Mutations at the interface between an antibody Fv and an MqsA family antitoxin

The binder covers a surface formed by the target's N-terminal loop, short stretches of strand and a helix bearing both acidic and hydrophobic side chains. The target is a bacterial MqsA family antitoxin from a type II toxin-antitoxin system. All structures and effects on binding described here come from computation, not experiment.

Target sequence: MKCYTCGGKMEYTITDLPFKVHQHSIIIIKNVPVFQCSNCNEYQLEDSVMKSVDILLSSIDSKVEVEILSFAA

Starting Fv: VH: QITLKESGPTLVKPTQTLTLTCTFSGFSLDFFFLGLSWIRQPPGKALEWLASIRYDGKTYYNPSLKSRLTVTKDTSKNQVVLTMTNMDPVDTATYYCARRYYPRLDYWGQGTLVTVSS VL: DIQMTQSPSSLSTSVGDRVTITCRASQDVDEFVAWYQQKPGKAPKLLIYDASKLYSGVASRFSGSGSGTDFTFTISSLQPEDVATYFCQQNFRGSITFGQGTKLEIK

The two are predicted to dock like this:
Amino acid sequence: MKCYTCGGKMEYTITDLPFKVHQHSIIIIKNVPVFQCSNCNEYQLEDSVMKSVDILLSSIDSKVEVEILSFAA
Amino acid sequence: QITLKESGPTLVKPTQTLTLTCTFSGFSLDFFFLGLSWIRQPPGKALEWLASIRYDGKTYYNPSLKSRLTVTKDTSKNQVVLTMTNMDPVDTATYYCARRYYPRLDYWGQGTLVTVSS
Amino acid sequence: DIQMTQSPSSLSTSVGDRVTITCRASQDVDEFVAWYQQKPGKAPKLLIYDASKLYSGVASRFSGSGSGTDFTFTISSLQPEDVATYFCQQNFRGSITFGQGTKLEIK
Repeated sequence: MKCYTCGGKMEYTITDLPFKVHQHSIIIIKNVPVFQCSNCNEYQLEDSVMKSVDILLSSIDSKVEVEILSFAA
Repeated sequence: QITLKESGPTLVKPTQTLTLTCTFSGFSLDFFFLGLSWIRQPPGKALEWLASIRYDGKTYYNPSLKSRLTVTKDTSKNQVVLTMTNMDPVDTATYYCARRYYPRLDYWGQGTLVTVSS
Repeated sequence: DIQMTQSPSSLSTSVGDRVTITCRASQDVDEFVAWYQQKPGKAPKLLIYDASKLYSGVASRFSGSGSGTDFTFTISSLQPEDVATYFCQQNFRGSITFGQGTKLEIK
């Protein structure tokens, strides 16, 4: 798999990602499967993973200031 | 629900500076891999990319328009601002903002028509 | 700058027909081509990305193929709701270029 940005090699990994969804709200999603470029460190998500992230983030109560979630396969 | 909406003036005089704001919800530009792009379309013509801004603040500009364009973001307000200087009647177009998720533009605003005339 | 040359510029065909639209890049863009559908007065809608990947929620009659410089978009069986203008788009190394569009009509 090639990096869209630099053409470098993409490597699969699992990591925790912080999402600042608005000014006073940060949501941490643990164990997100990602591809990361070994040359420029860019992240790329498969479409299904990105859709799951979009769904998770869209379901958060707007009053939540900090929440830790696990990515479900 | 992911949404984007363009706002700003609908009529601009030649030589003036256009400022457009994209307000979005359902995602943040503080997260890896996301960006926002500005695209315009003159009536009846092809789409033309203007600028993009990434989650990390890096910007990309259409080389033919680069000297006229500035894109900035305010992630605390979920807004991206496009500034285009020295407007001309040929710049009359519908202006769109769209979420960029490498390499695709997966969510688009409805667009705003900007007319440049005296 | 990478130019995308799209053909044909317009196409008129019948419901149920196979539609083929092509796009040629002036430089190698690997597989980083997307296809969009645009109806009058509406924003473009993503159909295909990475040359051949179907975007979620898009009907399976839409498909794409190609790599390098030559790309093809296909509607296997044209439906009345597919009347629109179709655009190809490259997005390699931070720049974005669109094809000029193909207006698809039903005769």

Binder residues are labelled HC (heavy chain) or LC (light chain); unlabelled residues belong to the target. Numbering is sequential along each chain. The baseline is the best design so far.

1. HC D30Q and LC S56Y replace an aspartate lying against Lys20 and a serine resting on Lys51. Predicted binding is essentially unchanged, and the starting Fv remains the baseline. Each new side chain meets the same lysine as before, suggesting some tolerance at both sites.

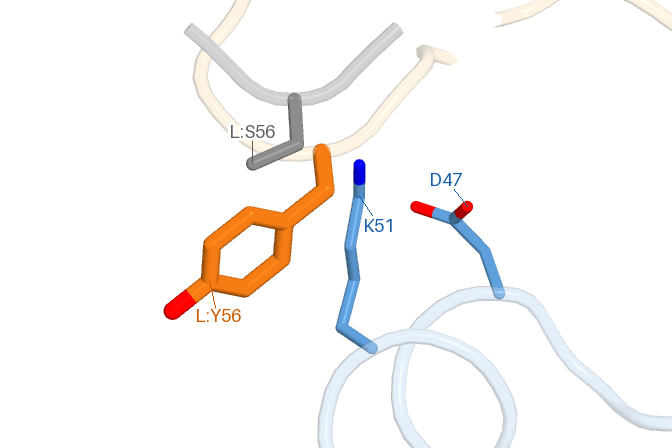
LC S56Y is shown with the old side chain in gray, the new one in orange, and target Asp47 and Lys51 in blue. Dashes in these pictures mark polar contacts in a single prediction; the text counts only contacts that most of the models share.

2. LC F32W and LC R93K alter two neighbours of Tyr4: the phenylalanine packs against it, and the arginine pairs with it backbone to backbone. The design is predicted to bind better and becomes the baseline. LC Trp32 retains Tyr4, reaches Met1 and hydrogen-bonds to the Lys2 backbone, while LC Lys93 keeps the backbone pairing and adds Thr5 and Cys6. Elsewhere, a salt bridge forms between HC Asp30 and Lys20, and another breaks between HC Arg99 and Asp54. Fuller engagement of the N-terminal loop probably underlies the gain.

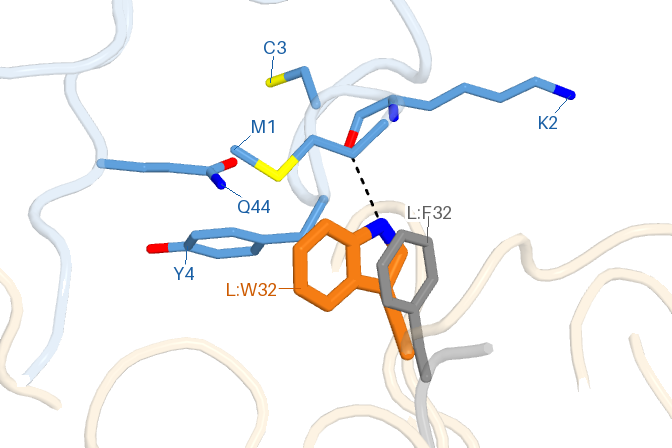
LC F32W is shown with target Met1, Lys2 and Tyr4.

3. HC P103W, LC D30W, LC F92M and LC K93V all border that loop. The proline touches Tyr4, the aspartate hydrogen-bonds to the Lys2 backbone, the phenylalanine covers Tyr4 and Gly7, and the lysine runs along Tyr4 to Cys6. Predicted binding is greatly reduced, so the baseline stays. Both tryptophans still reach the loop, but LC Met92 and LC Val93 only graze it, and the hydrogen bonds from LC positions 30 and 93 disappear. Added bulk apparently cannot replace a close fit.

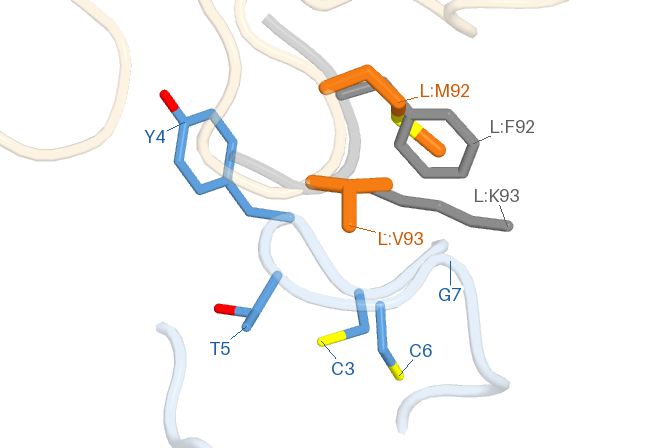
LC K93V and LC F92M appear beside target Cys3 through Gly7.

4. LC D28W replaces a salt-bridge partner of Lys2, and LC W32M replaces the ring contacting Met1, Tyr4 and the Lys2 backbone. The pair is predicted to weaken binding and is dropped. The Fv shifts on the target, LC Trp28 finds no stable partner, and LC Met32 touches only Tyr4. Losing both the charge pair and the hydrogen bond at Lys2 is a plausible cause.

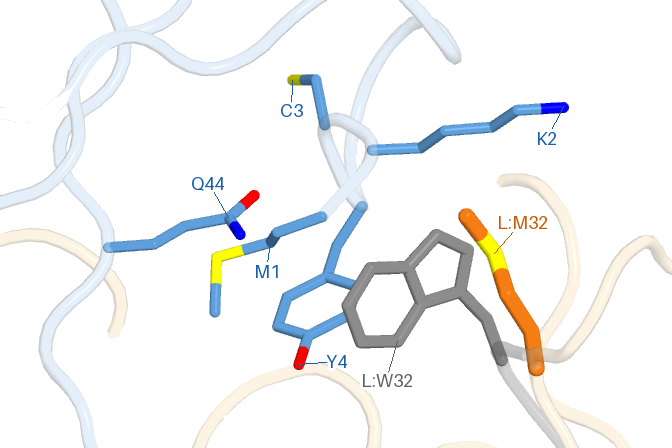
LC W32M is drawn with target Met1, Lys2 and Tyr4.

5. This design combines HC Y60N, HC Y102K, HC P103T and LC Y55H. HC Tyr102 lies against Tyr4, Gln44 and Leu45 and hydrogen-bonds to the Leu45 backbone. HC Pro103 touches Tyr4, HC Tyr60 brushes Thr5, and LC Tyr55 has no lasting contact. The result is superior by the score, and all four mutations are carried forward. HC Lys102 keeps Tyr4 and the backbone bond while adding a salt bridge to Asp47; HC Thr103 stays on Tyr4, and the other two make no stable contact. The new charge pair may contribute, but its effect is not isolated.

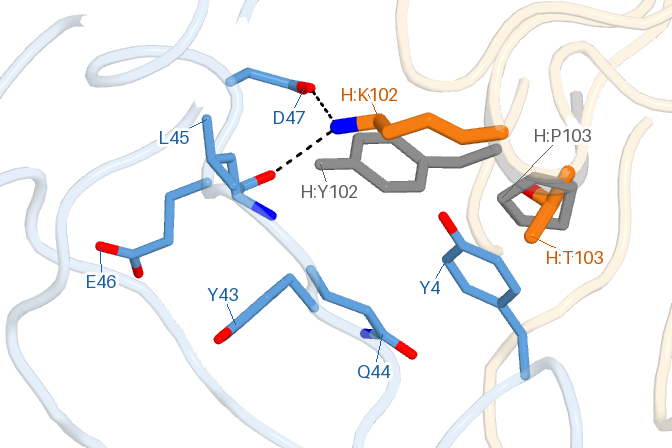
HC Y102K and HC P103T are shown with target Tyr4, Leu45 and Asp47.

6. HC R54N removes an arginine paired with Glu42, and LC F92I removes a ring spanning Lys2, Tyr4 and Gly7. Together they are predicted to be very harmful, and neither is kept. HC Asn54 loses touch with the target, while LC Ile92 merely skims Tyr4. The short amide probably lacks the necessary reach and charge, and the branched side chain the ring's broad face.

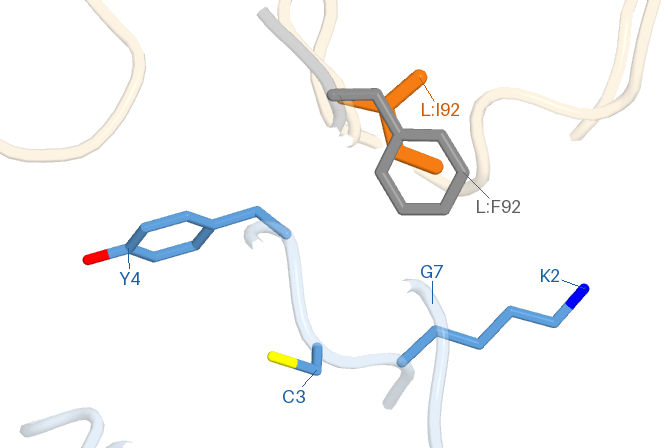
LC F92I appears with target Lys2, Tyr4 and Gly7.

7. HC D30L and HC R54I put hydrophobic residues in place of those forming salt bridges with Lys20 and Glu42, respectively. The design is predicted to bind worse, leaving the baseline in place. HC Leu30 rests against Lys20 and His22, but HC Ile54 has no consistent contact. The extra packing seemingly fails to repay the lost charge pairs.

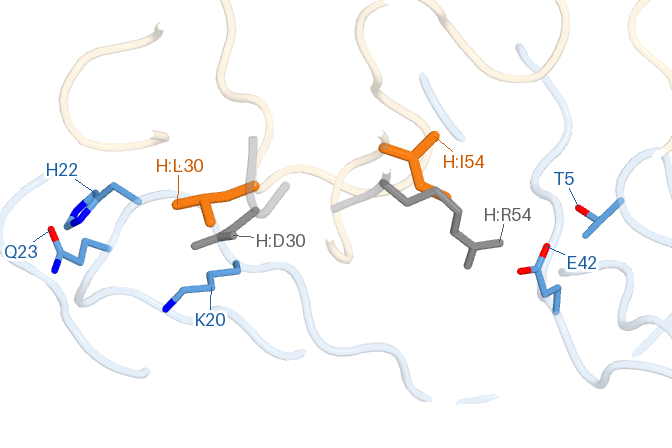
HC D30L and HC R54I are drawn with target Lys20, His22 and Glu42.

8. HC K102Y changes the lysine contacting Tyr4, Leu45 and Asp47, while LC W32Y changes the tryptophan contacting Met1, Lys2 and Tyr4. Predicted binding is about the same, and neither mutation is adopted. Both tyrosines preserve the backbone hydrogen bonds and the packing against Tyr4, and HC Tyr102 regains Gln44. These shared features may matter more than the contacts given up with Asp47 and Met1.

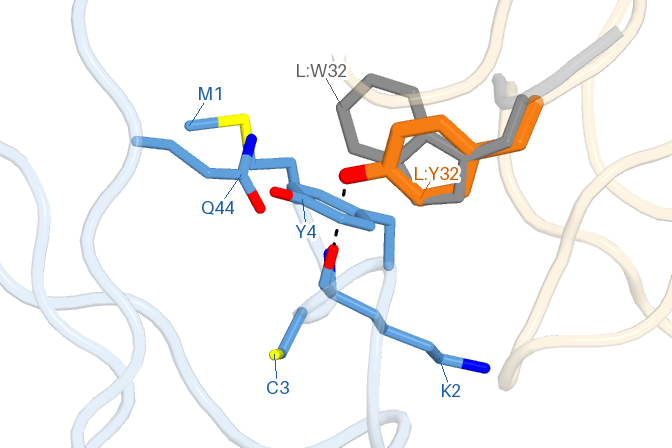
LC W32Y is shown beside target Met1, Lys2 and Tyr4.

9. HC F33G removes a ring lying on Tyr43, Leu45 and Met50, and LC W32Y again replaces the tryptophan at Met1, Lys2 and Tyr4. Predicted binding is improved, and both mutations enter the baseline. HC Gly33 hardly reaches Met50, but neighbouring HC Phe32 leaves Leu17 and takes up Tyr43 and Leu45. LC Tyr32 packs against Lys2 and Tyr4 and keeps the backbone bond. Glycine may let the HC loop seat its adjacent ring better, although neither mutation is tested alone.

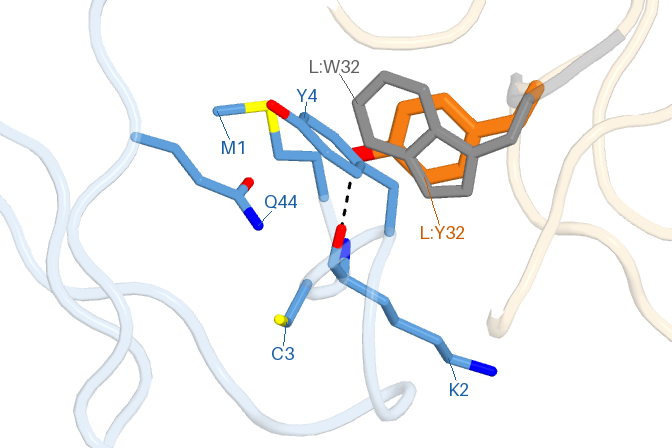
LC W32Y appears with target Lys2, Tyr4 and Gln44.

10. HC F31R replaces a ring set against Val53, Asp54 and Leu57 on the helix, and LC N91H replaces an asparagine that grazes Tyr4. The mutations are predicted to be harmless but are not retained. HC Arg31 forms a salt bridge with Asp54 and still touches Leu57, whereas LC His91 has no stable partner. The charge pair may offset the lost packing on Val53.

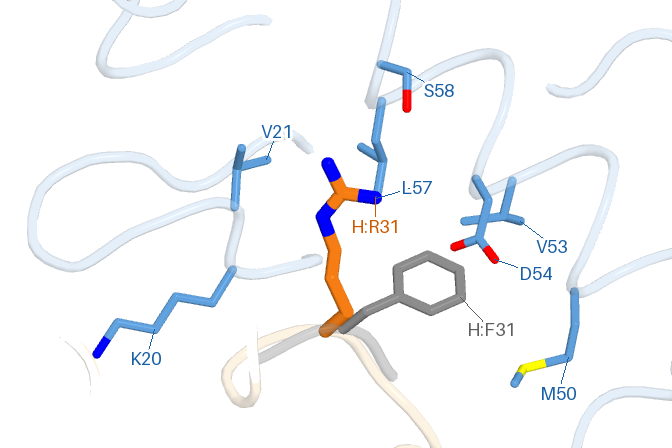
HC F31R is drawn with target Val53, Asp54 and Leu57.

11. HC F31R, at the same helix contact, now accompanies LC S95T, at a serine that does not engage the target. The design is comparable by the score, so the baseline holds. HC Arg31 again meets Asp54 and Leu57, and LC Thr95 remains unengaged, consistent with an even trade on the helix.

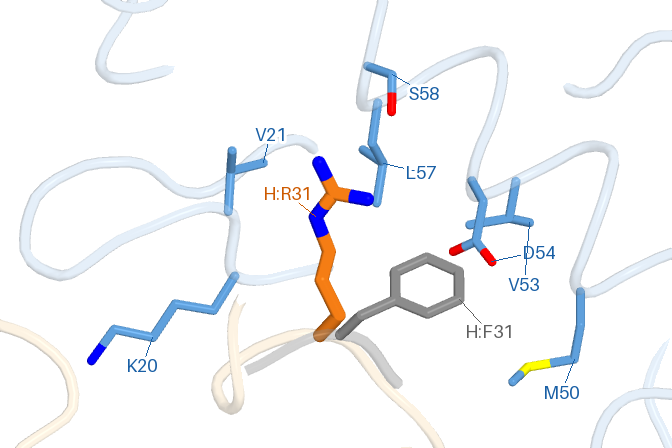
HC F31R is shown beside target Val53, Asp54 and Leu57.

12. HC N60F changes an asparagine with no persistent contact, alongside HC F31R at the helix-facing ring. Predicted binding is again effectively unchanged, and the baseline stands. HC Arg31 repeats its contacts, and HC Arg54 gains a hydrogen bond to Thr5. HC Phe60 does not settle on the target, which probably explains why its larger surface adds little.

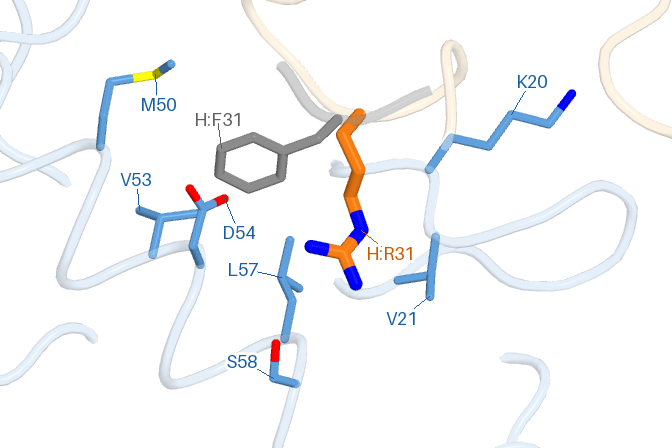
HC F31R appears with target Met50, Asp54 and Leu57.

13. HC G33F, HC R54Q, LC D30F and LC N91Y are made together. The glycine lightly touches Met50, the arginine pairs with Glu42, the aspartate bonds to the Lys2 backbone, and the asparagine brushes Tyr4. This combination is far inferior by the score and is discarded. HC Phe33 covers Leu45 and Met50, LC Phe30 covers Lys2 and Gly7, and LC Tyr91 remains marginal. The new packing likely cannot make up for the lost Glu42 bridge and Lys2 hydrogen bond, or for HC Phe32 leaving Tyr43.

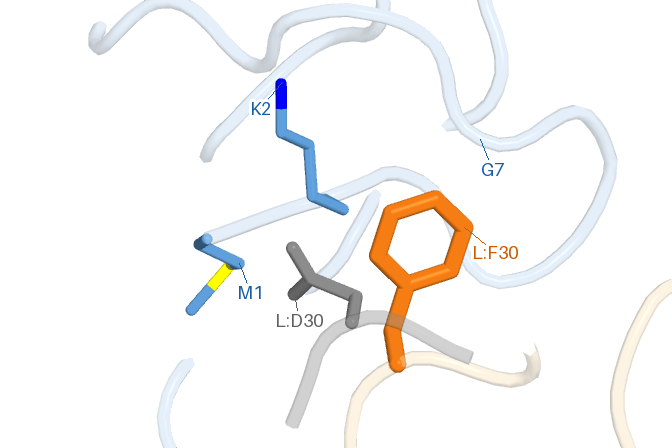
LC D30F is drawn with target Met1, Lys2 and Gly7.

14. HC D30E and HC R100V alter residues in faint contact with Lys20 and Tyr4, respectively. With them, LC D30V replaces the aspartate bonded to Lys2, and LC F92Q the ring over Lys2, Tyr4 and Gly7. The set is predicted to weaken binding sharply and is not kept. HC Glu30 rests on Lys20 and HC Val100 disengages. LC Val30 touches Lys2 without a hydrogen bond, and LC Gln92 scarcely reaches the loop. A looser hold on the N-terminal loop is the likely reason, as in design 3.

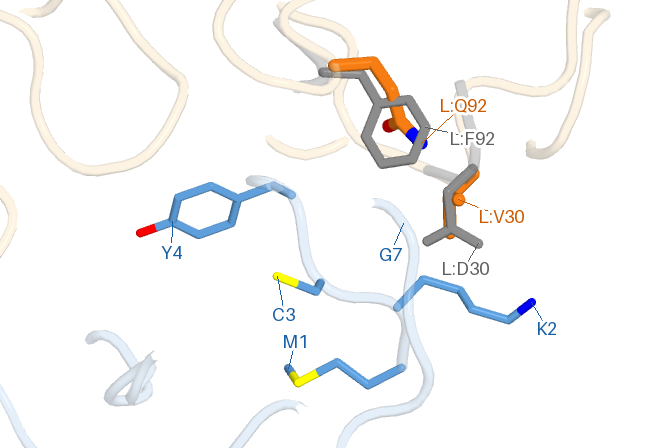
LC F92Q and LC D30V are shown with target Lys2, Tyr4 and Gly7.

15. HC F31R, at the ring on Val53, Asp54 and Leu57, is paired with LC E31K, at a glutamate that just reaches Met1. The design is predicted to bind about as well as the baseline, which is retained. HC Arg31 bridges to Asp54 as before. LC Lys31 only brushes Met1, perhaps too lightly for the charge reversal to matter.

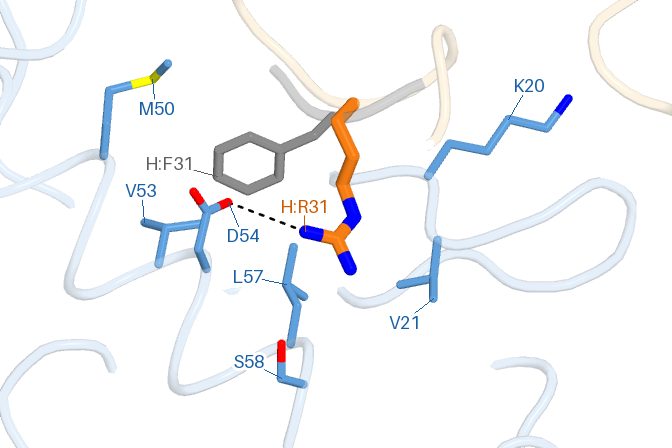
HC F31R is drawn beside target Val53, Asp54 and Leu57.

Design 9 is the best overall and is predicted to bind far better than the starting Fv, with a confidently modelled interface. Relative to the start, it carries HC F33G, Y60N, Y102K and P103T, and LC F32Y, Y55H and R93K.

Final Fv: VH: QITLKESGPTLVKPTQTLTLTCTFSGFSLDFFGLGLSWIRQPPGKALEWLASIRYDGKTNYNPSLKSRLTVTKDTSKNQVVLTMTNMDPVDTATYYCARRYKTRLDYWGQGTLVTVSS VL: DIQMTQSPSSLSTSVGDRVTITCRASQDVDEYVAWYQQKPGKAPKLLIYDASKLHSGVASRFSGSGSGTDFTFTISSLQPEDVATYFCQQNFKGSITFGQGTKLEIK

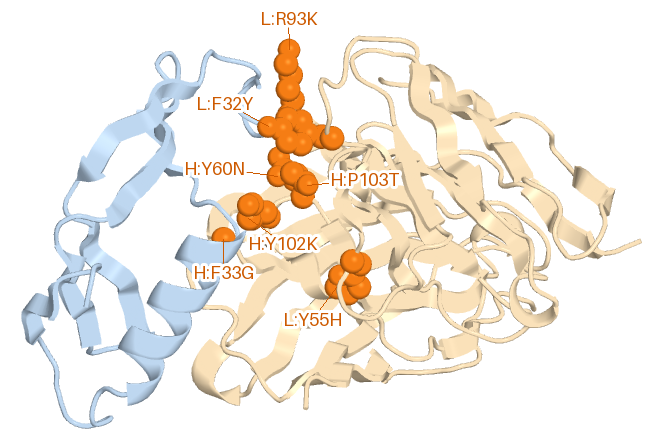
The final complex shows the target in pale blue and the binder in pale orange, with side chains that differ from the start as orange spheres.

Because mutations always come in groups, preferences at single positions are inferences. The predictions favor a close hold on Lys2 and Tyr4: phenylalanine at LC 92, an aromatic hydrogen-bond donor (tyrosine or tryptophan) at LC 32, aspartates at LC 28 and LC 30, and backbone pairing from LC Lys93. They also favor HC Arg54 opposite Glu42, and lysine or tyrosine at HC 102 against Tyr4 and the Leu45 backbone. The unmutated HC Arg104 pairs with Asp47. On the hydrophobic patch, the favored arrangement places HC Phe32 on Phe19, Tyr43 and Leu45, with glycine beside it at HC 33, while HC 31 accepts phenylalanine or arginine against the helix. The changes to avoid, by these predictions, are removing the ring at LC 92, neutralizing HC Arg54, and exchanging the polar partners of Lys2 for hydrophobic side chains.